User: The site on this DUF1353 domain-containing protein is a mostly helical patch where greasy side chains lie beside lysines and arginines. How does a minibinder cover the first while accommodating the charge of the second?

Target: MIYYKKTNIFKYKLEEDYWIYLPEKFFSHYINSEYIKLHKTRLYVLKGYRWDGPSGPTLDTISFMRGSLIHDVLYQLIREKKLNLTLRREADKLLRKHCREDGMSWVSAYLVYKAVRIFGAKAVDPEGHIAIRRAP

Starting binder: ETLEELVSRLERRLESLIPEEYYSILEEVEEVFEKNGAPPTLDNPLFRRFLAAYLKAAKERGFPPEELEDIREAARQ

A model of the two together, with the target as the first chain:
């Protein structure tokens, strides 16, 4: 279970540290980033981490929140080149799995997965992310 | 009227779907099963029948093998 707050100016902010075991494919030797620690398969996300959370007004936010947090964290590590780009598909599969575990229907979880497969390539591109922030 | 009759109508629609409808029909079939008190999962033989027909139609429509396998994986979870 994660503890988070919805804000008026930013999407979401983590209110307590959260950790989770990742699948073996994410096994890593000590990775550290702002608010993020990954060692072996244990991922820590520290209090204060901000993420965009679910987009689209029809998604069940309860069933998507944990998955979206972990997915955004993994995408950040890929964007920072601390995880290999080949792990993007595995992160997308993990999002689907987390959504299912948290009560999302399998059809909705599949559609969430499909969306990140199609649109997620820009989200892990360091140059694309930087360009989006600078462009008007 | 019956769940099998509803599913049979959805199966017949598979032959004439436009591409956008291939995703919305999955939502429709899930709702049909839920409204009739039946699980839209692979444990249900009627659902397995629909999913097999769906995957065959999607393949004939040109869905790549990776997408077909992604659908199978999602239904198994």
């Amino acid at each position: 279970m994660i503890y988070y707050k919805k804000t008026n100016i930013f999407k979401y902010k983590l209110e307590e540290d959260y950790w989770i075991y990742l699948p073996e494919k994410f096994f890593s030797h000590y990775i550290n980033s702002e608010y993020i620690k990954l060692h072996k398969t244990r991922l820590y996300v520290l209090k204060g981490y901000r993420w965009d959370g679910p987009s689209g007004p029809t998604l069940d936010t309860i069933s998507f929140m944990r998955g979206s947090l972990i997915h955004d964290v993994l995408y950040q590590l890929i964007r920072e080149k601390k995880l290999n780009l080949t792990l993007r598909r595995e992160a997308d599969k993990l999002l689907r799995k987390h959504c299912r575990e948290d009560g999302m229907s399998w059809v909705s979880a599949y559609l969430v997965y499909k969306a990140v497969r199609i649109f997620g390539a820009k989200a892990v591109d360091p140059e694309g992310h930087i360009a989006i922030r600078r462009a008007p | 009227e019956t769940l099998e009759e509803l599913v049979s109508r959805l199966e017949r629609r598979l032959e004439s779907l436009i591409p956008e409808e291939y995703y919305s029909i999955l939502e429709e079939v899930e709702e049909v099963f839920e409204k009739n008190g039946a699980p839209p999962t692979l444990d249900n033989p009627l659902f397995r029948r629909f999913l097999a027909a769906y995957l065959k139609a999607a393949k004939e429509r040109g869905f790549p093998p990776e997408e077909l396998e992604d659908i199978r994986e999602a239904a198994r979870q």

Model: The starting design lays helices 2, 3 and 4 against the target's Trp106, Val107, Tyr110 and Leu111, while acidic residues meet the basic rim. Here, residues numbered up to 77 are the binder's, and higher ones the target's. All structures and outcomes are computed, with no affinities measured. Each trial is compared with the template, the best design so far.

User: In what direction would Asp70Gln/Ala75Phe move binding?

Model: Downward, by prediction. In helix 4, Asp70 pairs with the target's Arg89 and hydrogen-bonds to Tyr113, while Ala75 touches Trp106. Lost charge or added bulk could be responsible, but the variant has no reliable placement to inspect.

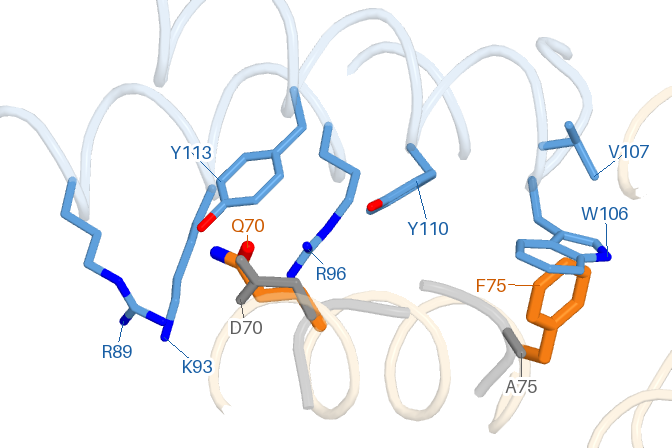
Asp70Gln/Ala75Phe overlaid on the template's pose near Arg89, Trp106 and Tyr113, with old side chains gray, new ones orange and target residues blue. In every panel, a dashed line is a polar contact in that particular model; a bond that most other predictions lack is treated as absent in the text.

User: Does Glu30Asn/Glu67Ala strengthen or weaken the complex?

Model: It weakens the modelled complex, leaving the pose uncertain. Glu30, in helix 2, hydrogen-bonds to Ser105; Glu67, in helix 4, bonds to Tyr110 and Lys114. Removing two acids may hurt against so basic a site.

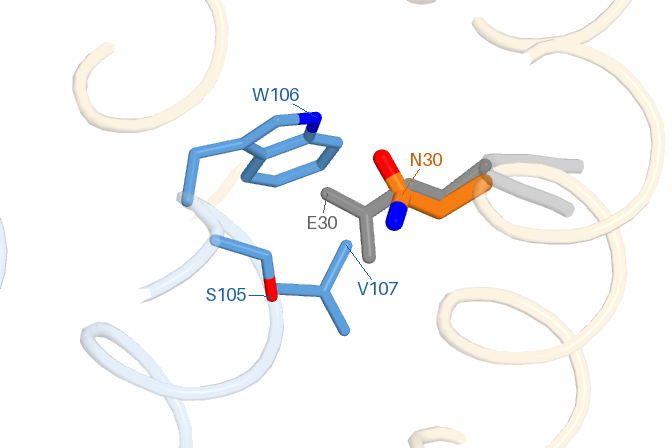
Glu30Asn beside the target's Ser105 and Val107.

User: With Glu67Ala/Asp70Glu, would the complex be more or less stable?

Model: Less stable, computationally, with no dependable pose. Alanine cannot form Glu67's salt bridge to Lys114, and glutamate keeps Asp70's charge but lengthens its reach. Either could matter.

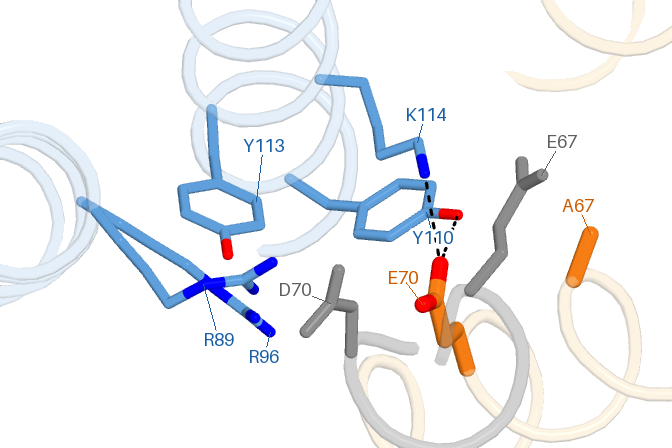
Glu67Ala/Asp70Glu near the target's Arg89, Tyr113 and Lys114.

User: Is Tyr23Trp/Ala74Trp predicted to strengthen or weaken binding?

Model: Predicted to weaken it. Helix 2's Tyr23 rests against Tyr110, Leu111 and Lys114, and helix 4's Ala74 against Trp106 and Tyr110. Two large rings may overcrowd this patch, though the new contacts are unresolved.

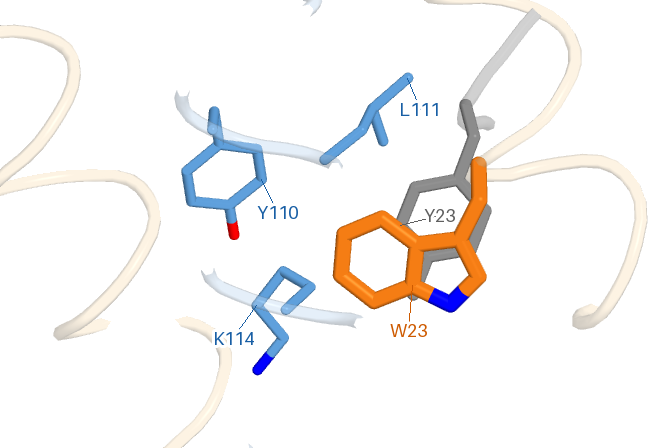
Tyr23Trp beside the target's Tyr110, Leu111 and Lys114.

User: What would you expect from Leu26Asn/Leu51Ile?

Model: Expect much weaker binding, and no settled pose. Leu26, in helix 2, covers Val107, while Leu51, in helix 3, only grazes Trp106. Putting a polar amide against a greasy surface is a plausible cause, although it is not tested alone.

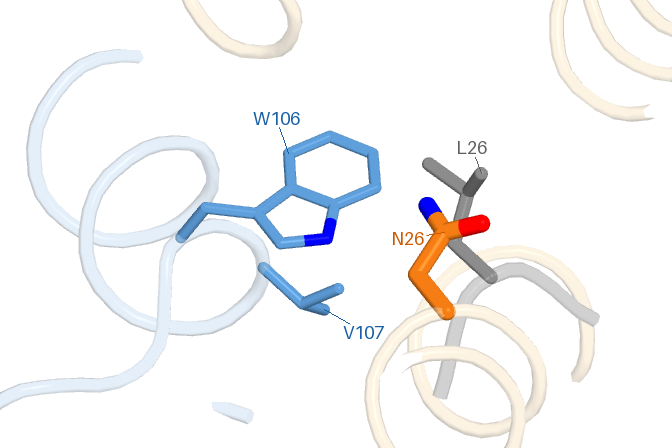
Leu26Asn near the target's Trp106 and Val107.

User: Does binding survive Leu51Val/Gln77Val intact?

Model: No, predicted binding weakens and the placement becomes doubtful. Valine shortens position 51, near Trp106, and cannot supply the side-chain hydrogen bond that Gln77, at the binder's tail, offers Arg96.

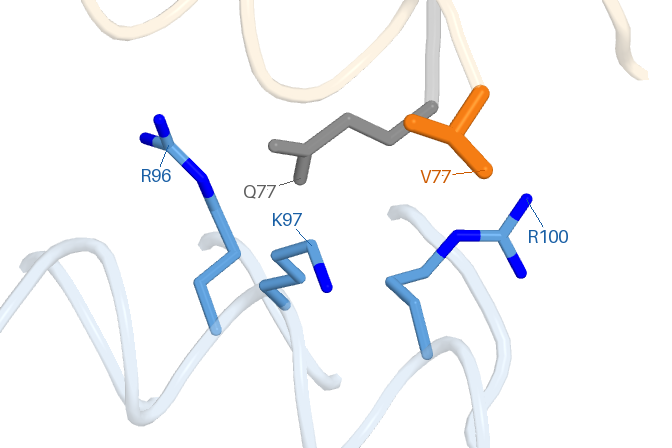
Gln77Val near the target's Arg96, Lys97 and Arg100.

User: Which way would Tyr23Phe/Glu30Lys move binding?

Model: Downward in the model, without a trustworthy pose. Phenylalanine lacks the hydroxyl available for Tyr23's hydrogen bond to Lys114. Lysine reverses the charge beside Ser105, which may be unwelcome on a positive surface.

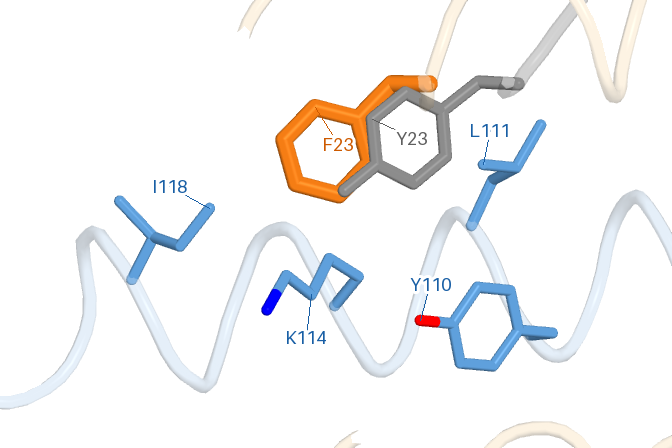
Tyr23Phe near the target's Tyr110, Leu111 and Lys114.

User: Does Asp70Trp/Ile71Val strengthen or weaken the complex?

Model: It weakens the predicted complex greatly. A bulky ring replaces the acid facing Arg89, and neighboring Ile71, which leans on Tyr110, loses a carbon. Pairing and packing may both suffer, but no clear pose emerges.

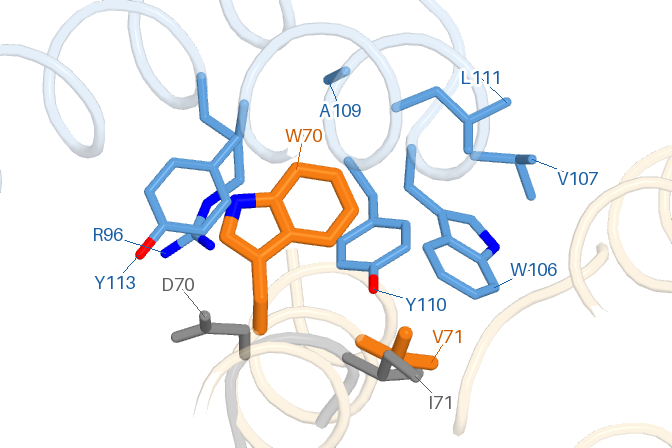
Asp70Trp/Ile71Val overlaid on the template's pose near the target's Arg96, Tyr110 and Tyr113.

User: Would Glu67Gln/Glu73Lys make the complex more or less stable?

Model: Less stable, as modelled, and of uncertain geometry. Glutamine neutralizes Lys114's partner. Glu73, in helix 4, bridges to Lys93 and Arg96, so lysine there probably turns attraction into repulsion.

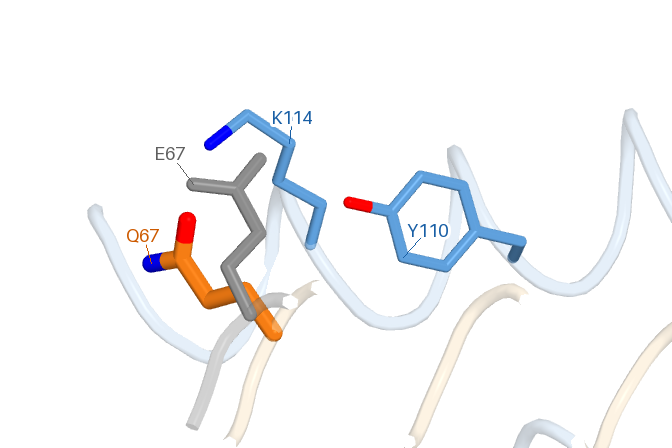
Glu67Gln overlaid on the template's pose beside the target's Tyr110 and Lys114.

User: What is the prediction for Glu20Lys/Asp70Ala?

Model: Weaker predicted binding, with the pose unresolved. Glu20, in helix 2, has no lasting target contact, whereas Asp70 engages Arg89 and Tyr113. Losing that acid seems the likelier cause, though both changes make the binder more positive.

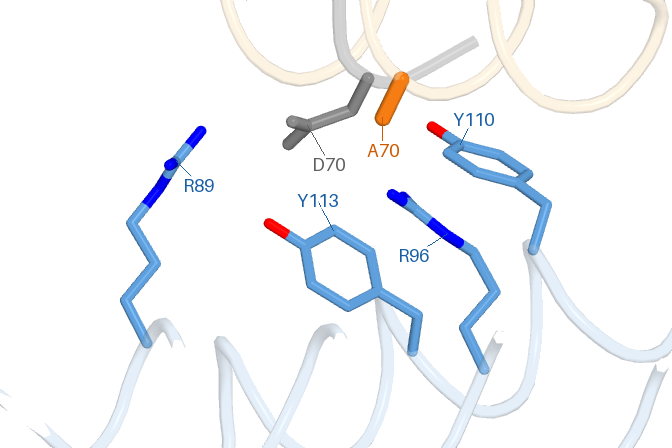
Asp70Ala overlaid on the template's pose near the target's Arg89 and Tyr113.

User: What would you expect from Pro40Met/Gln77Glu?

Model: Expect much stronger binding; this becomes the template. In the loop, Pro40's backbone hydrogen bond to Trp106 gives way to methionine packing against the ring. Glu77 turns a hydrogen bond with Arg96 into a salt bridge and adds a backbone hydrogen bond to Arg100. Both changes suit their surroundings, so the credit cannot be divided.

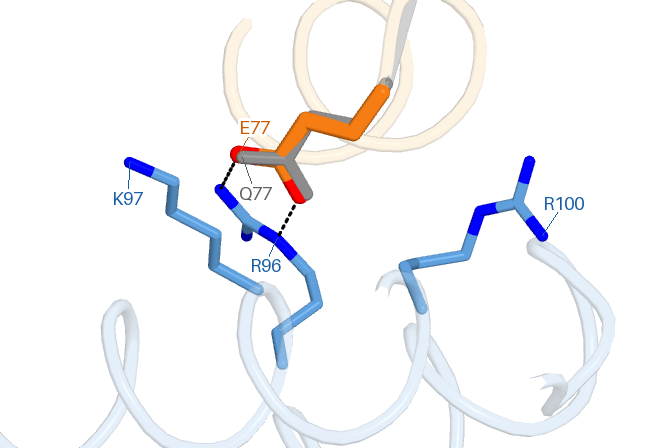
Gln77Glu beside the target's Arg96, Lys97 and Arg100.

User: Does binding survive Glu67Phe/Ala75Gln intact?

Model: Yes, predicted binding stays about level, so the template stands. Phe67 gives up the bonds to Tyr110 and Lys114, Gln75 only brushes Trp106, and Met40 slips off that ring. Leu42 and Leu51 now meet Trp106, and Glu66 pairs with Arg117, perhaps compensating.

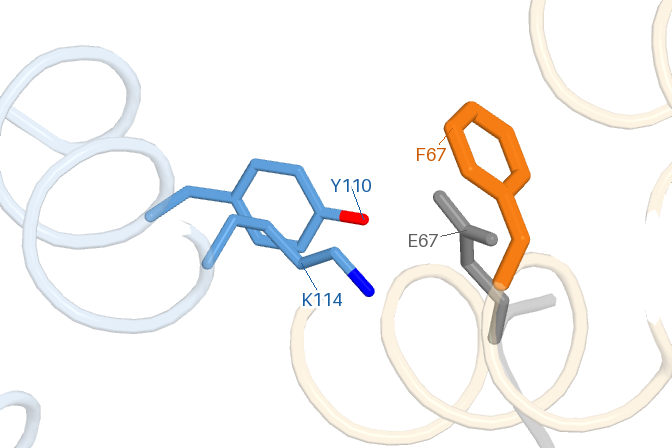
Glu67Phe near the target's Tyr110 and Lys114.

User: In what direction would Tyr23Phe/Glu73Leu move binding?

Model: Downward, according to the prediction. Phe23 keeps tyrosine's packing against Tyr110, Leu111 and Lys114. Leu73 loses the salt bridges to Lys93 and Arg96, which points to the missing acid without proving it.

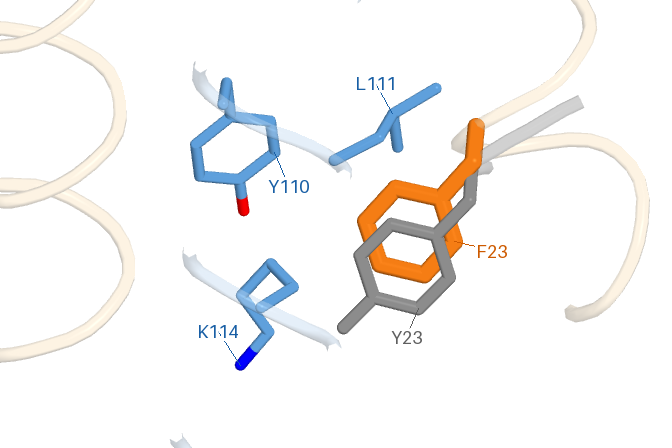
Tyr23Phe against the target's Tyr110, Leu111 and Lys114.

User: Does Phe47His/Pro64Ser strengthen or weaken the complex?

Model: It strengthens the modelled complex, and both changes join the template. In helix 3, His47 packs against Trp106 as phenylalanine does, and its polar ring adds a hydrogen bond. Leu51 and Ile71 also settle against Trp106, although Ala74 leaves it and Glu67 loses its bond to Tyr110. Loop position 64 makes no steady target contact either way, but could act indirectly.

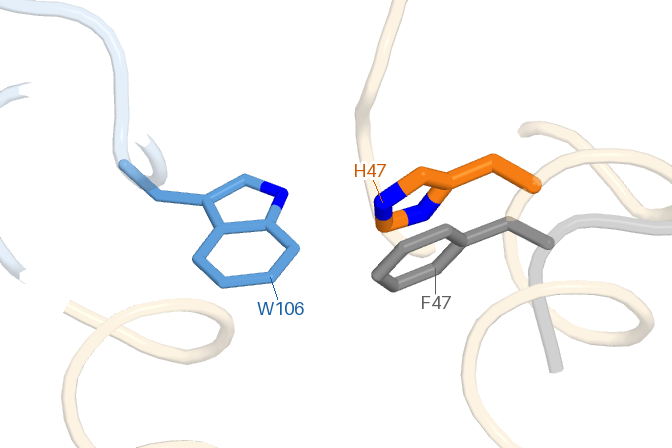
Phe47His beside the target's Trp106.

User: With Tyr23Trp/Glu73Tyr, would the complex be more or less stable?

Model: Far less stable in the prediction, with no credible pose. Tryptophan may crowd Tyr23's place against Tyr110, Leu111 and Lys114, and tyrosine cannot reproduce Glu73's salt bridge to Arg96.

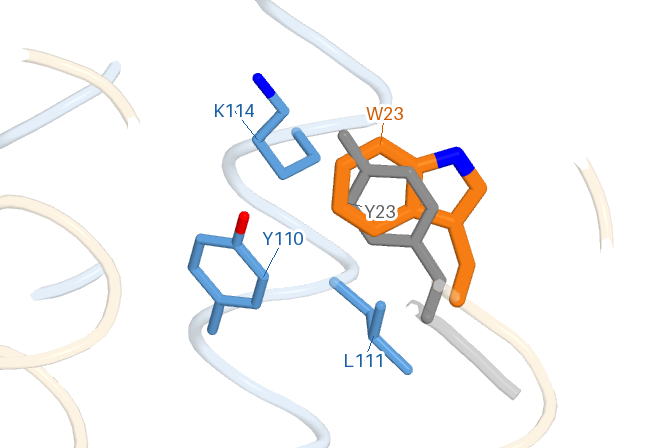
Tyr23Trp near the target's Tyr110, Leu111 and Lys114.

User: Is Glu30Asp/Glu77Leu predicted to strengthen or weaken binding?

Model: Predicted to weaken it. Asp30 retains the contacts with Ser105 and Val107. Leu77 still lies against Lys97 and Arg100 and keeps the backbone bond, but forfeits the Arg96 salt bridge, a likely cost. Asp70 also loses its hydrogen bond to Tyr113.

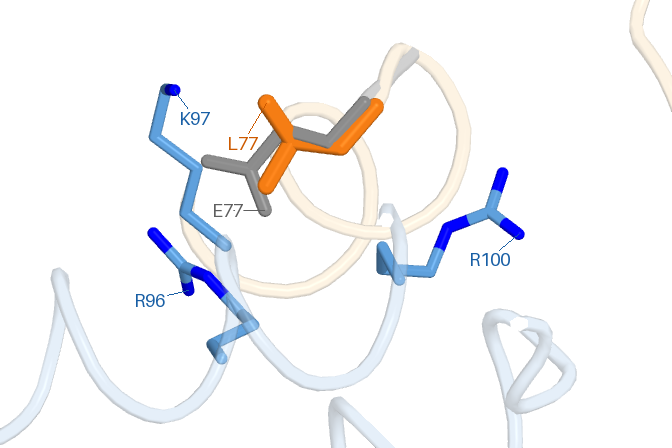
Glu77Leu beside the target's Arg96, Lys97 and Arg100.

User: What would you expect from Ile25Leu/Ala75Val?

Model: Expect stronger binding, and both changes carry forward. Val75 keeps alanine's contact with Trp106 and gains a backbone hydrogen bond to Arg100. Leu26 and Ala74 also close on Trp106, suggesting a snugger fit. Position 25, in helix 2, has no steady target contact before or after, so the contacts leave its role unexplained.

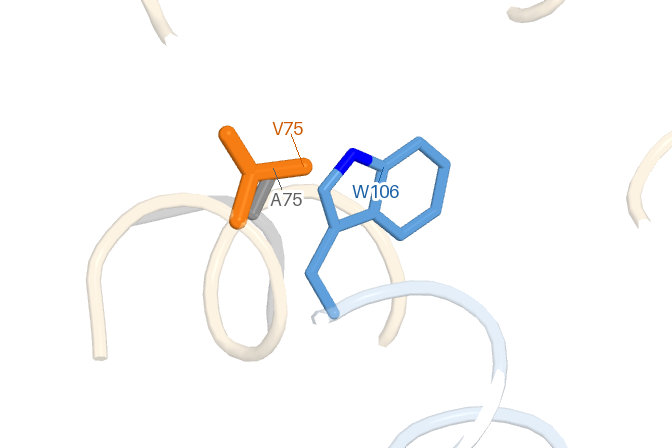
Ala75Val beside the target's Trp106.

User: Which design is best overall, and what does this target want?

Model: The best carries Ile25Leu/Pro40Met/Phe47His/Pro64Ser/Ala75Val/Gln77Glu. It has a confidently modelled interface and is predicted to bind far better than the start.

Final binder: ETLEELVSRLERRLESLIPEEYYSLLEEVEEVFEKNGAPMTLDNPLHRRFLAAYLKAAKERGFSPEELEDIREAVRE

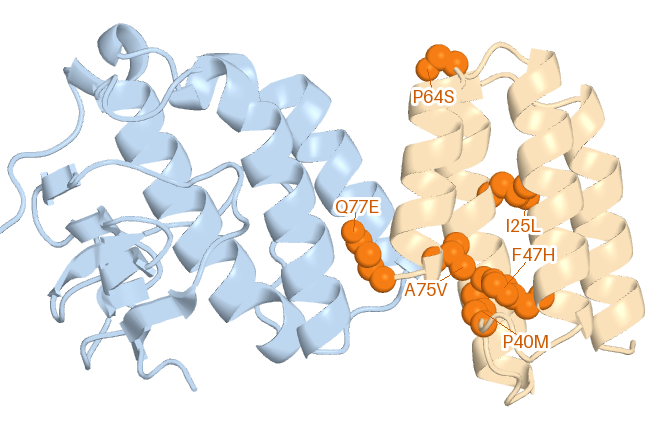
The whole final complex, with the target pale blue, the binder pale orange and side chains that differ from the start as orange spheres.

The predictions favor surrounding the target's Trp106 with moderately sized nonpolar side chains, namely Leu26, Met40, Leu51, Ile71, Ala74 and Val75, plus His47, which both packs and hydrogen-bonds. Tyr23 covers Tyr110, Leu111 and Lys114, while an acid at 30 meets Ser105.

On the basic rim they favor acids: Asp70, Glu73 and Glu77 converge on Arg96 in the final model, and Glu66 pairs with Arg89. Glu67 pairs with Lys114 but appears replaceable in at least one setting.

They disfavor variants that remove the acids at 70, 73 or 77, put lysine at 30 or 73, make position 26 polar, or place tryptophan at 23, 70 or 74. Because every trial pairs two changes, these preferences for single positions remain inferences.